# Minibinder mutations against a DUF1579 domain-containing protein

The target is a DUF1579 domain-containing protein from an unclassified Pedobacter.

Target sequence: MTKIRFQLLICFLIFSTSQVIAQGKITKKELKPFIGNWKGSLTYIDYSSGKPYTMPANLEIKKGLNANELLISNIYPNEPKANSVDTLIISPKENSFDGAAVKSITRLSDGSTQIITESNDTDGNDKKPALIRHTYTISKTNYSNRKEVQFFGETKWMKRHEYSYLKNM

Starting binder: MRAKTASELLERLREKLRARGLETRAVRVRVRMYPDGSTDEGKSILREFTAKDAEEAERKLSGLFARLEAMKSRPPFLEVEEVEAVE

Predicted starting complex, target first:
Amino acid sequence: MTKIRFQLLICFLIFSTSQVIAQGKITKKELKPFIGNWKGSLTYIDYSSGKPYTMPANLEIKKGLNANELLISNIYPNEPKANSVDTLIISPKENSFDGAAVKSITRLSDGSTQIITESNDTDGNDKKPALIRHTYTISKTNYSNRKEVQFFGETKWMKRHEYSYLKNM
Amino acid sequence: MRAKTASELLERLREKLRARGLETRAVRVRVRMYPDGSTDEGKSILREFTAKDAEEAERKLSGLFARLEAMKSRPPFLEVEEVEAVE
């Protein structure tokens, strides 16, 4: 293996990722892989201890009333009273996904699609101002959604929670 | 009353512990959660936990709040319903 072959491979990967980003604009085609039933978990970080805790969490995702919408049933088998139904809305015009600005859409080498969003909100025990980042990674069989926060005036990102699912076939 | 932030919820816990003289002993804490913003007790979830002292009680309550914020339900409204000594 020569350095030249490795450099050519790197250039090819860079070129491929540029085409996958598709000008960074969200469209309804990004919604289709989400449709279906998902079995998984929620892992969240306790703010005080920094320790992760995991619980079961499942999804039932259907088309919404409009092409830019999904109907999402959030199912918590160990806490069914916390179950909820949400509408996930994209806006191609605003370039938003679930109400947050889309920063990138990337096709990863394993065939999954990664959508990164950011929004300004509040976080933590005192609801301090923060930049909220969600990283959605979706394939035919796997779906994850990781929330990270960067408090105003800081450069570090803190992980808050991650949903991780496998698709029921 | 229901708290909107973890800081409010922790202040109410401290008030109840102080009022009962339980700040330095093992306690059982009972918390009621209203996950959809309702005041309807029929839709609420009752949670209990024990703690060896007030510091551990605050850590556990803050952790419960963090879990509920991570869930896809509406923002939680929580109420410290009762504190009692553990024998």

All structures and outcomes here are computed predictions, not measurements.

## 1. G to N at position 63

Binder G63, in helix 2, only grazes target Y44 and D46. The predicted call is enhanced binding, and this design becomes the incumbent. In a shifted pose, N63 packs against Y44 and hydrogen-bonds to it, while binder S62 gains a hydrogen bond to the target S48 backbone. The amide probably fills space that glycine leaves empty.

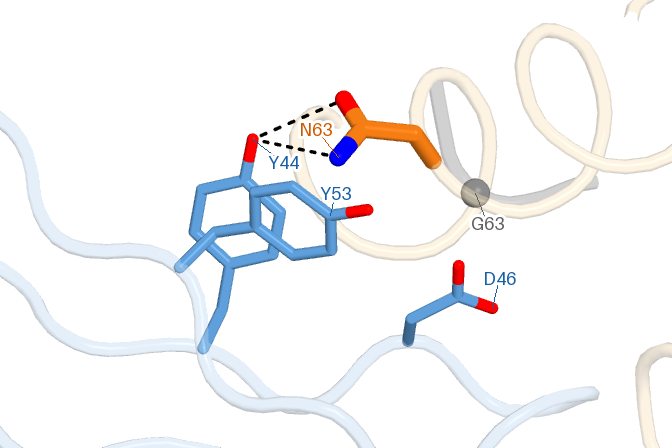
G to N at position 63 beside target Y44, D46 and Y53, with the old side chain gray, the new one orange and target residues blue. In every panel, a dashed line is a polar contact in that particular model; the text follows the consensus of the predictions, so the two can differ.

## 2. A to W at position 3, K to R at 4, T to H at 5, R to I at 67

In the binder's N-terminal loop, A3 has no stable contact, K4 brushes target D126, and T5 rests on target G124. Binder R67, in helix 2, lies against target Y44 and M55 and forms a salt bridge with E79. Together the mutations are predicted to strongly disfavor binding. No reliable pose emerges, so neither the contacts nor any single mutation can account for the loss.

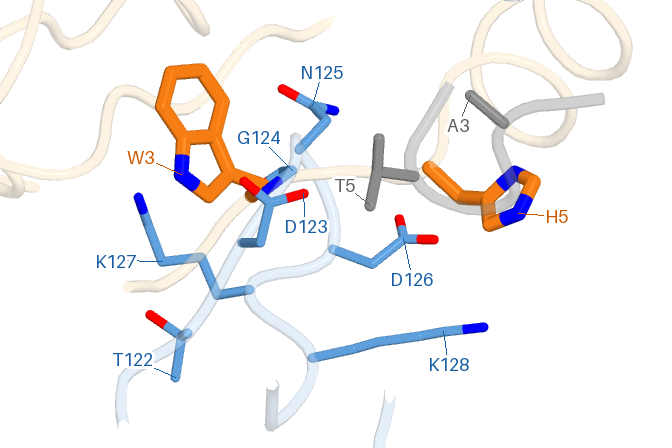
T to H at position 5 and A to W at 3, laid onto the incumbent's pose beside target T122 through K128.

## 3. L to A at position 10

Binder L10, in helix 1, makes no lasting target contact. Predicted affinity is diminished versus the incumbent. A10 makes no contact either, but the pose moves and binder N63 loses its hold on target Y44. The leucine may support the fold that positions the interface.

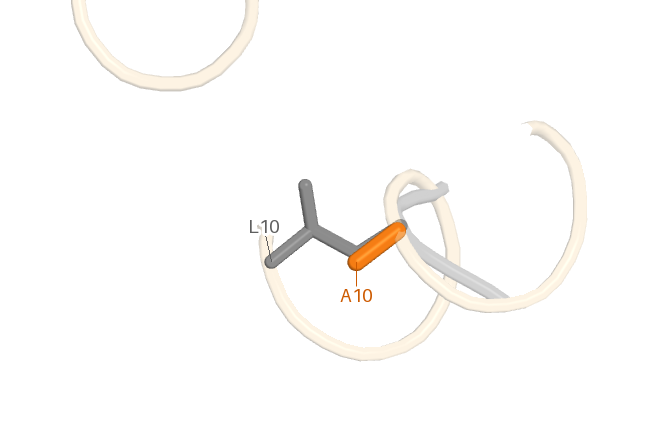
L to A at position 10, with the old binder laid onto the new pose and no target residue close enough to draw.

## 4. S to I at position 62

Binder S62, in helix 2, hydrogen-bonds to target D46 and S48. After the mutation, the binder is expected to hold the target more loosely than the incumbent does. I62 leans on target Y47 and N125, and the displaced binder loses the link between its N63 and target Y44. Nonpolar contact apparently cannot replace the hydroxyl's bonds.

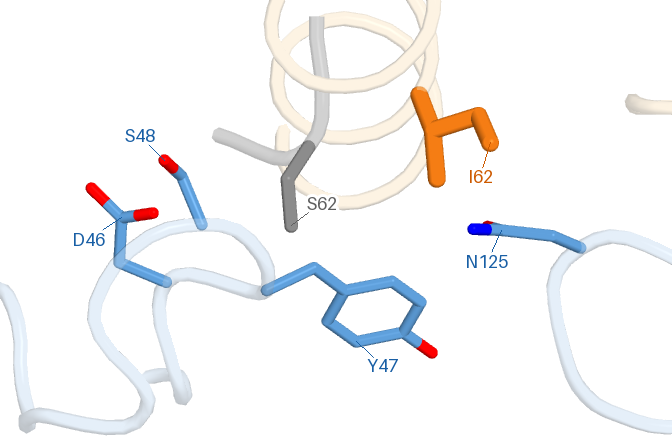
S to I at position 62 beside target D46, Y47, S48 and N125.

## 5. A to S at position 66

Binder A66, in helix 2, sits against target Y44 and Y47. The mutation yields a binder predicted to grip more firmly, and it becomes the incumbent. S66 contacts Y44 and D46 and hydrogen-bonds to the target Y47 backbone, while binder N63 gains a backbone hydrogen bond to D46. Serine likely suits this spot by adding a polar group with little bulk.

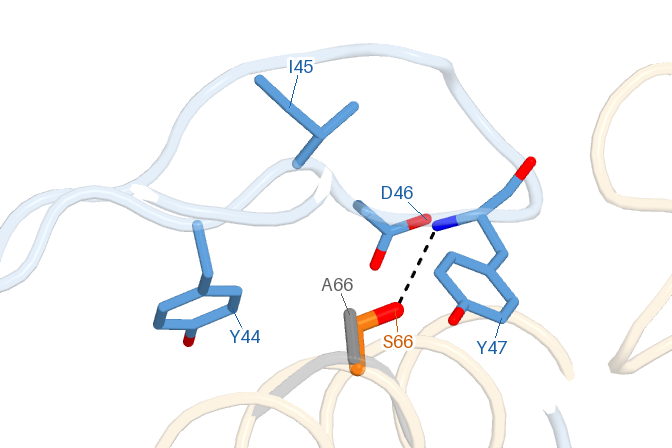
A to S at position 66 beside target Y44, I45, D46 and Y47.

## 6. F to E at position 77

Binder F77, in strand 3, rests against target N125. The mutation would seem to leave predicted affinity lower. E77 has no persistent contact, and as the pose shifts, binder T5 loses its backbone hydrogen bond with N125. The aromatic ring probably helps seat this target loop.

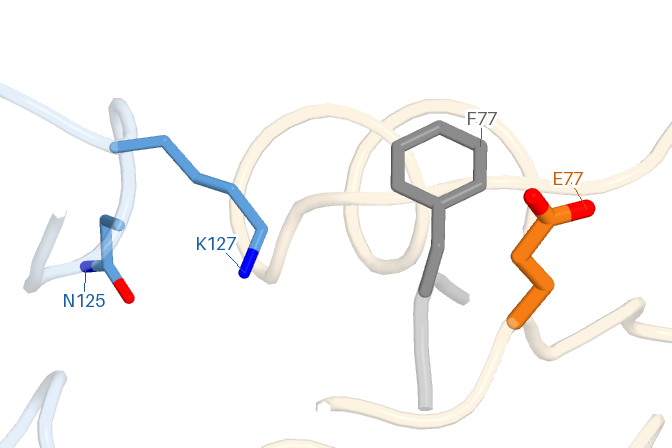
F to E at position 77 beside target N125 and K127.

## 7. S to T at position 7, R to Y at 47, E to V at 69, K to H at 72

Binder S7 (helix 1), R47 (strand 2) and K72 (a loop) make only marginal contact with target D126, E79 and A82, respectively. Binder E69, in helix 2, forms a salt bridge with target K147 but lies near the like-charged D123. The computed call is enhanced binding, and all four mutations enter the incumbent.

In the new pose, binder T7 hydrogen-bonds to D126, and binder Y47 hydrogen-bonds to E79 and lies against target K81. Binder V69 packs against target Y47, while H72 makes no consistent contact. The added bonds and relief of charge repulsion may both help, but no mutation is isolated.

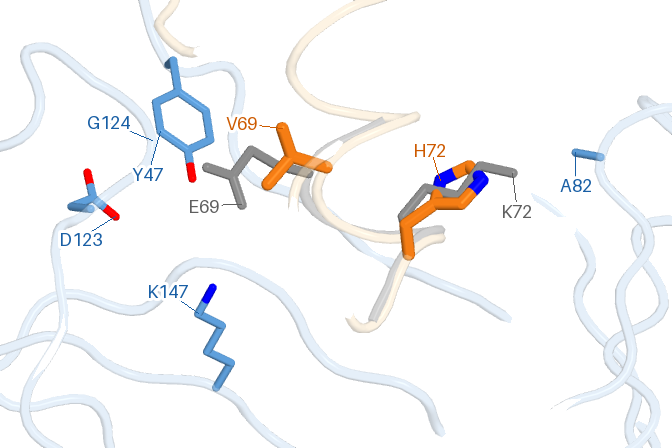
E to V at position 69 and K to H at 72 beside target Y47, A82, D123, G124 and K147.

## 8. R to M at position 67

Binder R67 still contacts target Y44 and M55 and pairs with E79. The mutation has a neutral predicted influence on binding and is not kept. M67 lies against the same residues without the salt bridge, suggesting that a long, flexible side chain matters more here than charge.

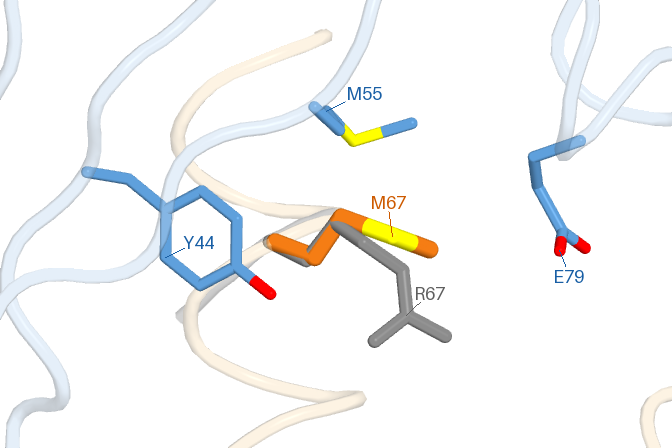
R to M at position 67 beside target Y44, M55 and E79.

## 9. L to M at position 68

Binder L68, in helix 2, scarcely reaches target E79. Modelled affinity is retained, and the incumbent stands. M68 is equally peripheral, which probably explains why this conservative exchange matters little.

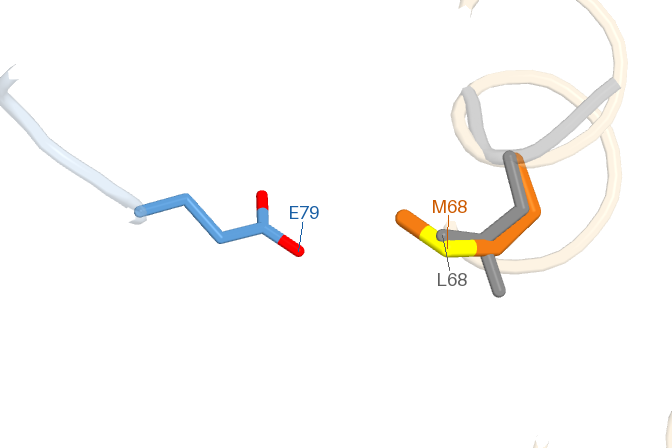
L to M at position 68 beside target E79.

## 10. T to Q at position 5, I to Y at 45, R to I at 67, L to N at 68

Binder T5 lies along target G124 through K127, and binder I45, in strand 2, meets target K81. Binder R67 contacts target Y44, M55 and E79, and binder L68 skims E79. After these mutations, the binder is predicted to hold on far more loosely. No dependable pose is available to explain why. Like design 2, this one enlarges residue 5 and puts isoleucine at 67, making both suspect without isolating either.

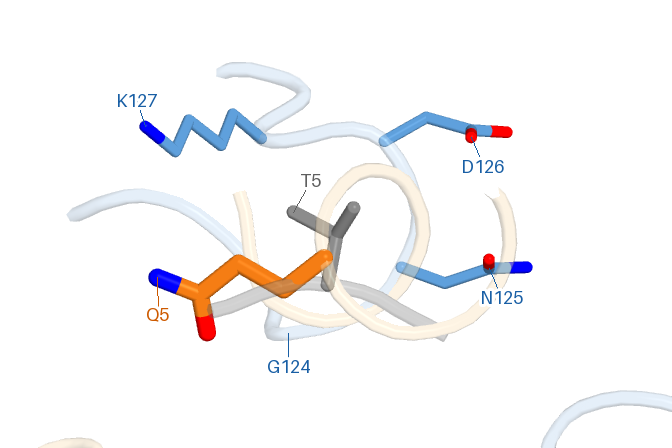
T to Q at position 5, laid onto the incumbent's pose beside target G124 through K127.

## 11. S to E at position 66

Binder S66 nestles among target Y44, D46 and Y47, bonding to the Y47 backbone. The mutation yields a binder expected to grip far less firmly. E66 keeps Y44 and gains a salt bridge with target R160, but the backbone bond disappears and binder T5 loses contact with target G124 through D126 as the pose changes. Glutamate is probably too large for a site that accepts alanine and serine, and nearby D46 may repel it.

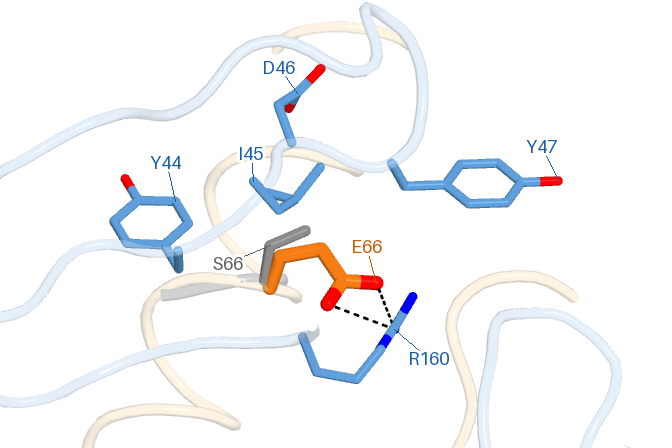
S to E at position 66 beside target Y44 through Y47 and R160.

## 12. T to S at position 5

Binder T5 runs alongside the target loop from G124 to K127. The mutation would seem to leave computed affinity higher, and it joins the incumbent. S5 contacts target Y47, D123 and K128, hydrogen-bonds to D123, and pairs backbone to backbone with N125 and D126. Binder T7 and E8 gain backbone hydrogen bonds to D126, although binder Y47 loses its bond to target E79. Removing the methyl group plausibly lets the N-terminal loop settle into this new pose.

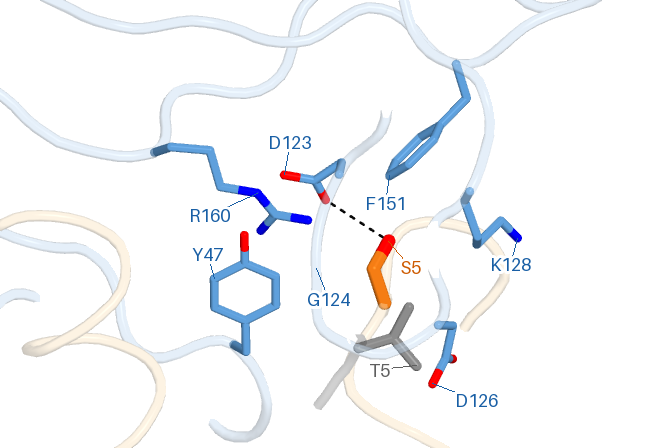
T to S at position 5, with the old binder laid onto the new pose beside target Y47, D123, G124, D126, K128, F151 and R160.

## 13. A to P at position 70

Binder A70, in helix 2, touches target L42 and H161, and its backbone hydrogen-bonds to Y163. The predicted call is reduced binding. P70 keeps these contacts and adds packing against Y163, but the pose shifts and binder S5 loses target Y47 and D123. Proline may distort the helix enough to disturb the distant loop contacts.

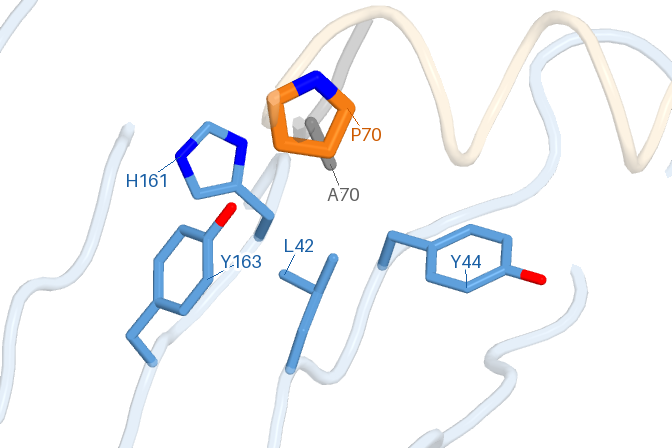
A to P at position 70 beside target L42, Y44, H161 and Y163.

## 14. T to S at position 7, K to A at 16, V to E at 69, P to F at 76

In helix 1, binder T7 bonds through its backbone to target D126, while K16 has no regular contact. Binder V69 rests on target Y47, and binder P76, in a loop, grazes target N125. The combination is predicted to disfavor binding.

S7 hydrogen-bonds to N125 and D126, and E69 hydrogen-bonds to target Y47 and forms a salt bridge with target K127. A16 and F76 make no lasting contact. In the altered pose, binder S5 loses target Y47 and D123, which may outweigh these gains, though the responsible mutation is unknown.

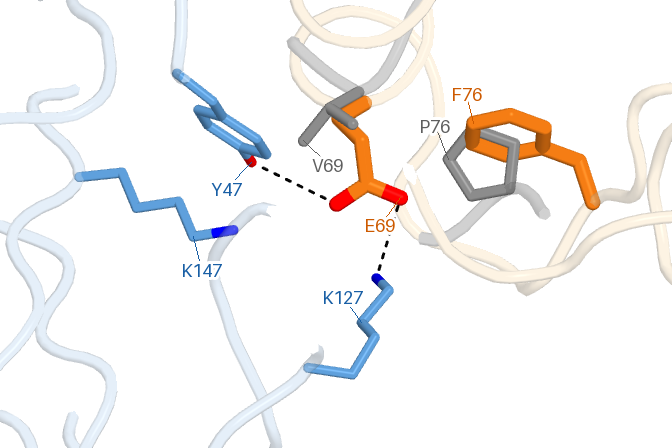
V to E at position 69 and P to F at 76 beside target Y47, K127 and K147.

## 15. P to Y at position 75

Binder P75, in a loop, has no stable target contact. Predicted affinity is diminished versus the incumbent. Y75 hydrogen-bonds to target Y47 and D123 and touches T122, while binder S5 loses D123 and binder A6 loses target Y47. The tyrosine appears to compete with the N-terminal loop for the same partners.

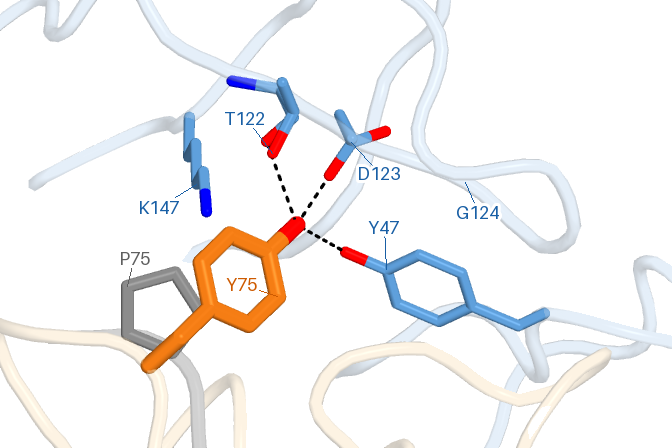
P to Y at position 75 beside target Y47, T122, D123, G124 and K147.

## 16. A to E at position 6, R to K at 67, A to V at 70, F to R at 77

Binder A6, in the N-terminal loop, touches target Y47, and binder R67 contacts target Y44, M55 and E79. Binder A70 meets target L42, H161 and Y163, and binder F77 meets target N125. After these mutations, the binder is expected to hold on far more loosely.

E6 hydrogen-bonds to N125, and K67 preserves the arginine's contacts. V70 loses the backbone bond to Y163, R77 lacks a steady partner, and binder S5 again loses target Y47 and D123 in a shifted pose. Design 6 suggests that losing F77 contributes, but the effects cannot be separated.

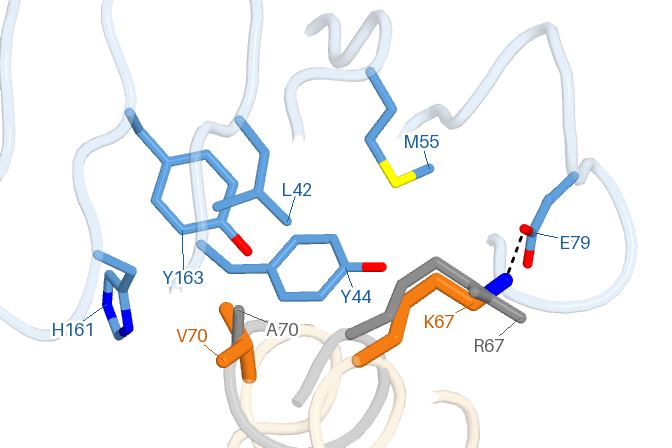
R to K at position 67 and A to V at 70 beside target L42, Y44, M55, E79, H161 and Y163.

## Final design and target preferences

Design 12 is the best overall, with a confidently modelled interface and far stronger predicted binding than the start. It carries the mutations from designs 1, 5, 7 and 12.

Final binder: MRAKSATELLERLREKLRARGLETRAVRVRVRMYPDGSTDEGKSILYEFTAKDAEEAERKLSNLFSRLVAMHSRPPFLEVEEVEAVE

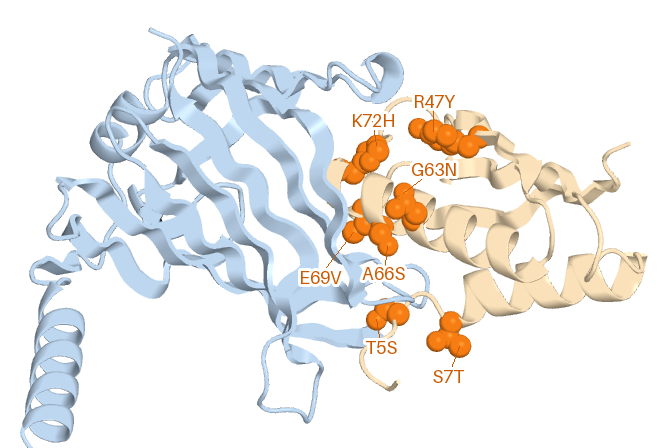
The final complex, with the target pale blue, the binder pale orange and side chains that differ from the start as orange spheres.

The predictions favor small polar residues in binder helix 2, with S62, N63 and S66 hydrogen-bonding along target Y44 through S48. Further along, a long arginine or methionine at binder position 67 covers target Y44 and M55, and alanine at 70 fits against target L42, H161 and Y163. Binder V69 rests on target Y47, though its benefit is never isolated.

At the target loop from D123 to K128, they favor serine at binder position 5, backbone hydrogen bonding from the N-terminal segment, and an aromatic ring at 77. Leucine at 10 is worth keeping despite lying outside the interface.

They disfavor isoleucine at binder position 62, glutamate at 66 or 77, proline at 70 and tyrosine at 75. New salt bridges or hydrogen bonds do not appear to pay when they come at the cost of binder residue 5's contacts with the target loop.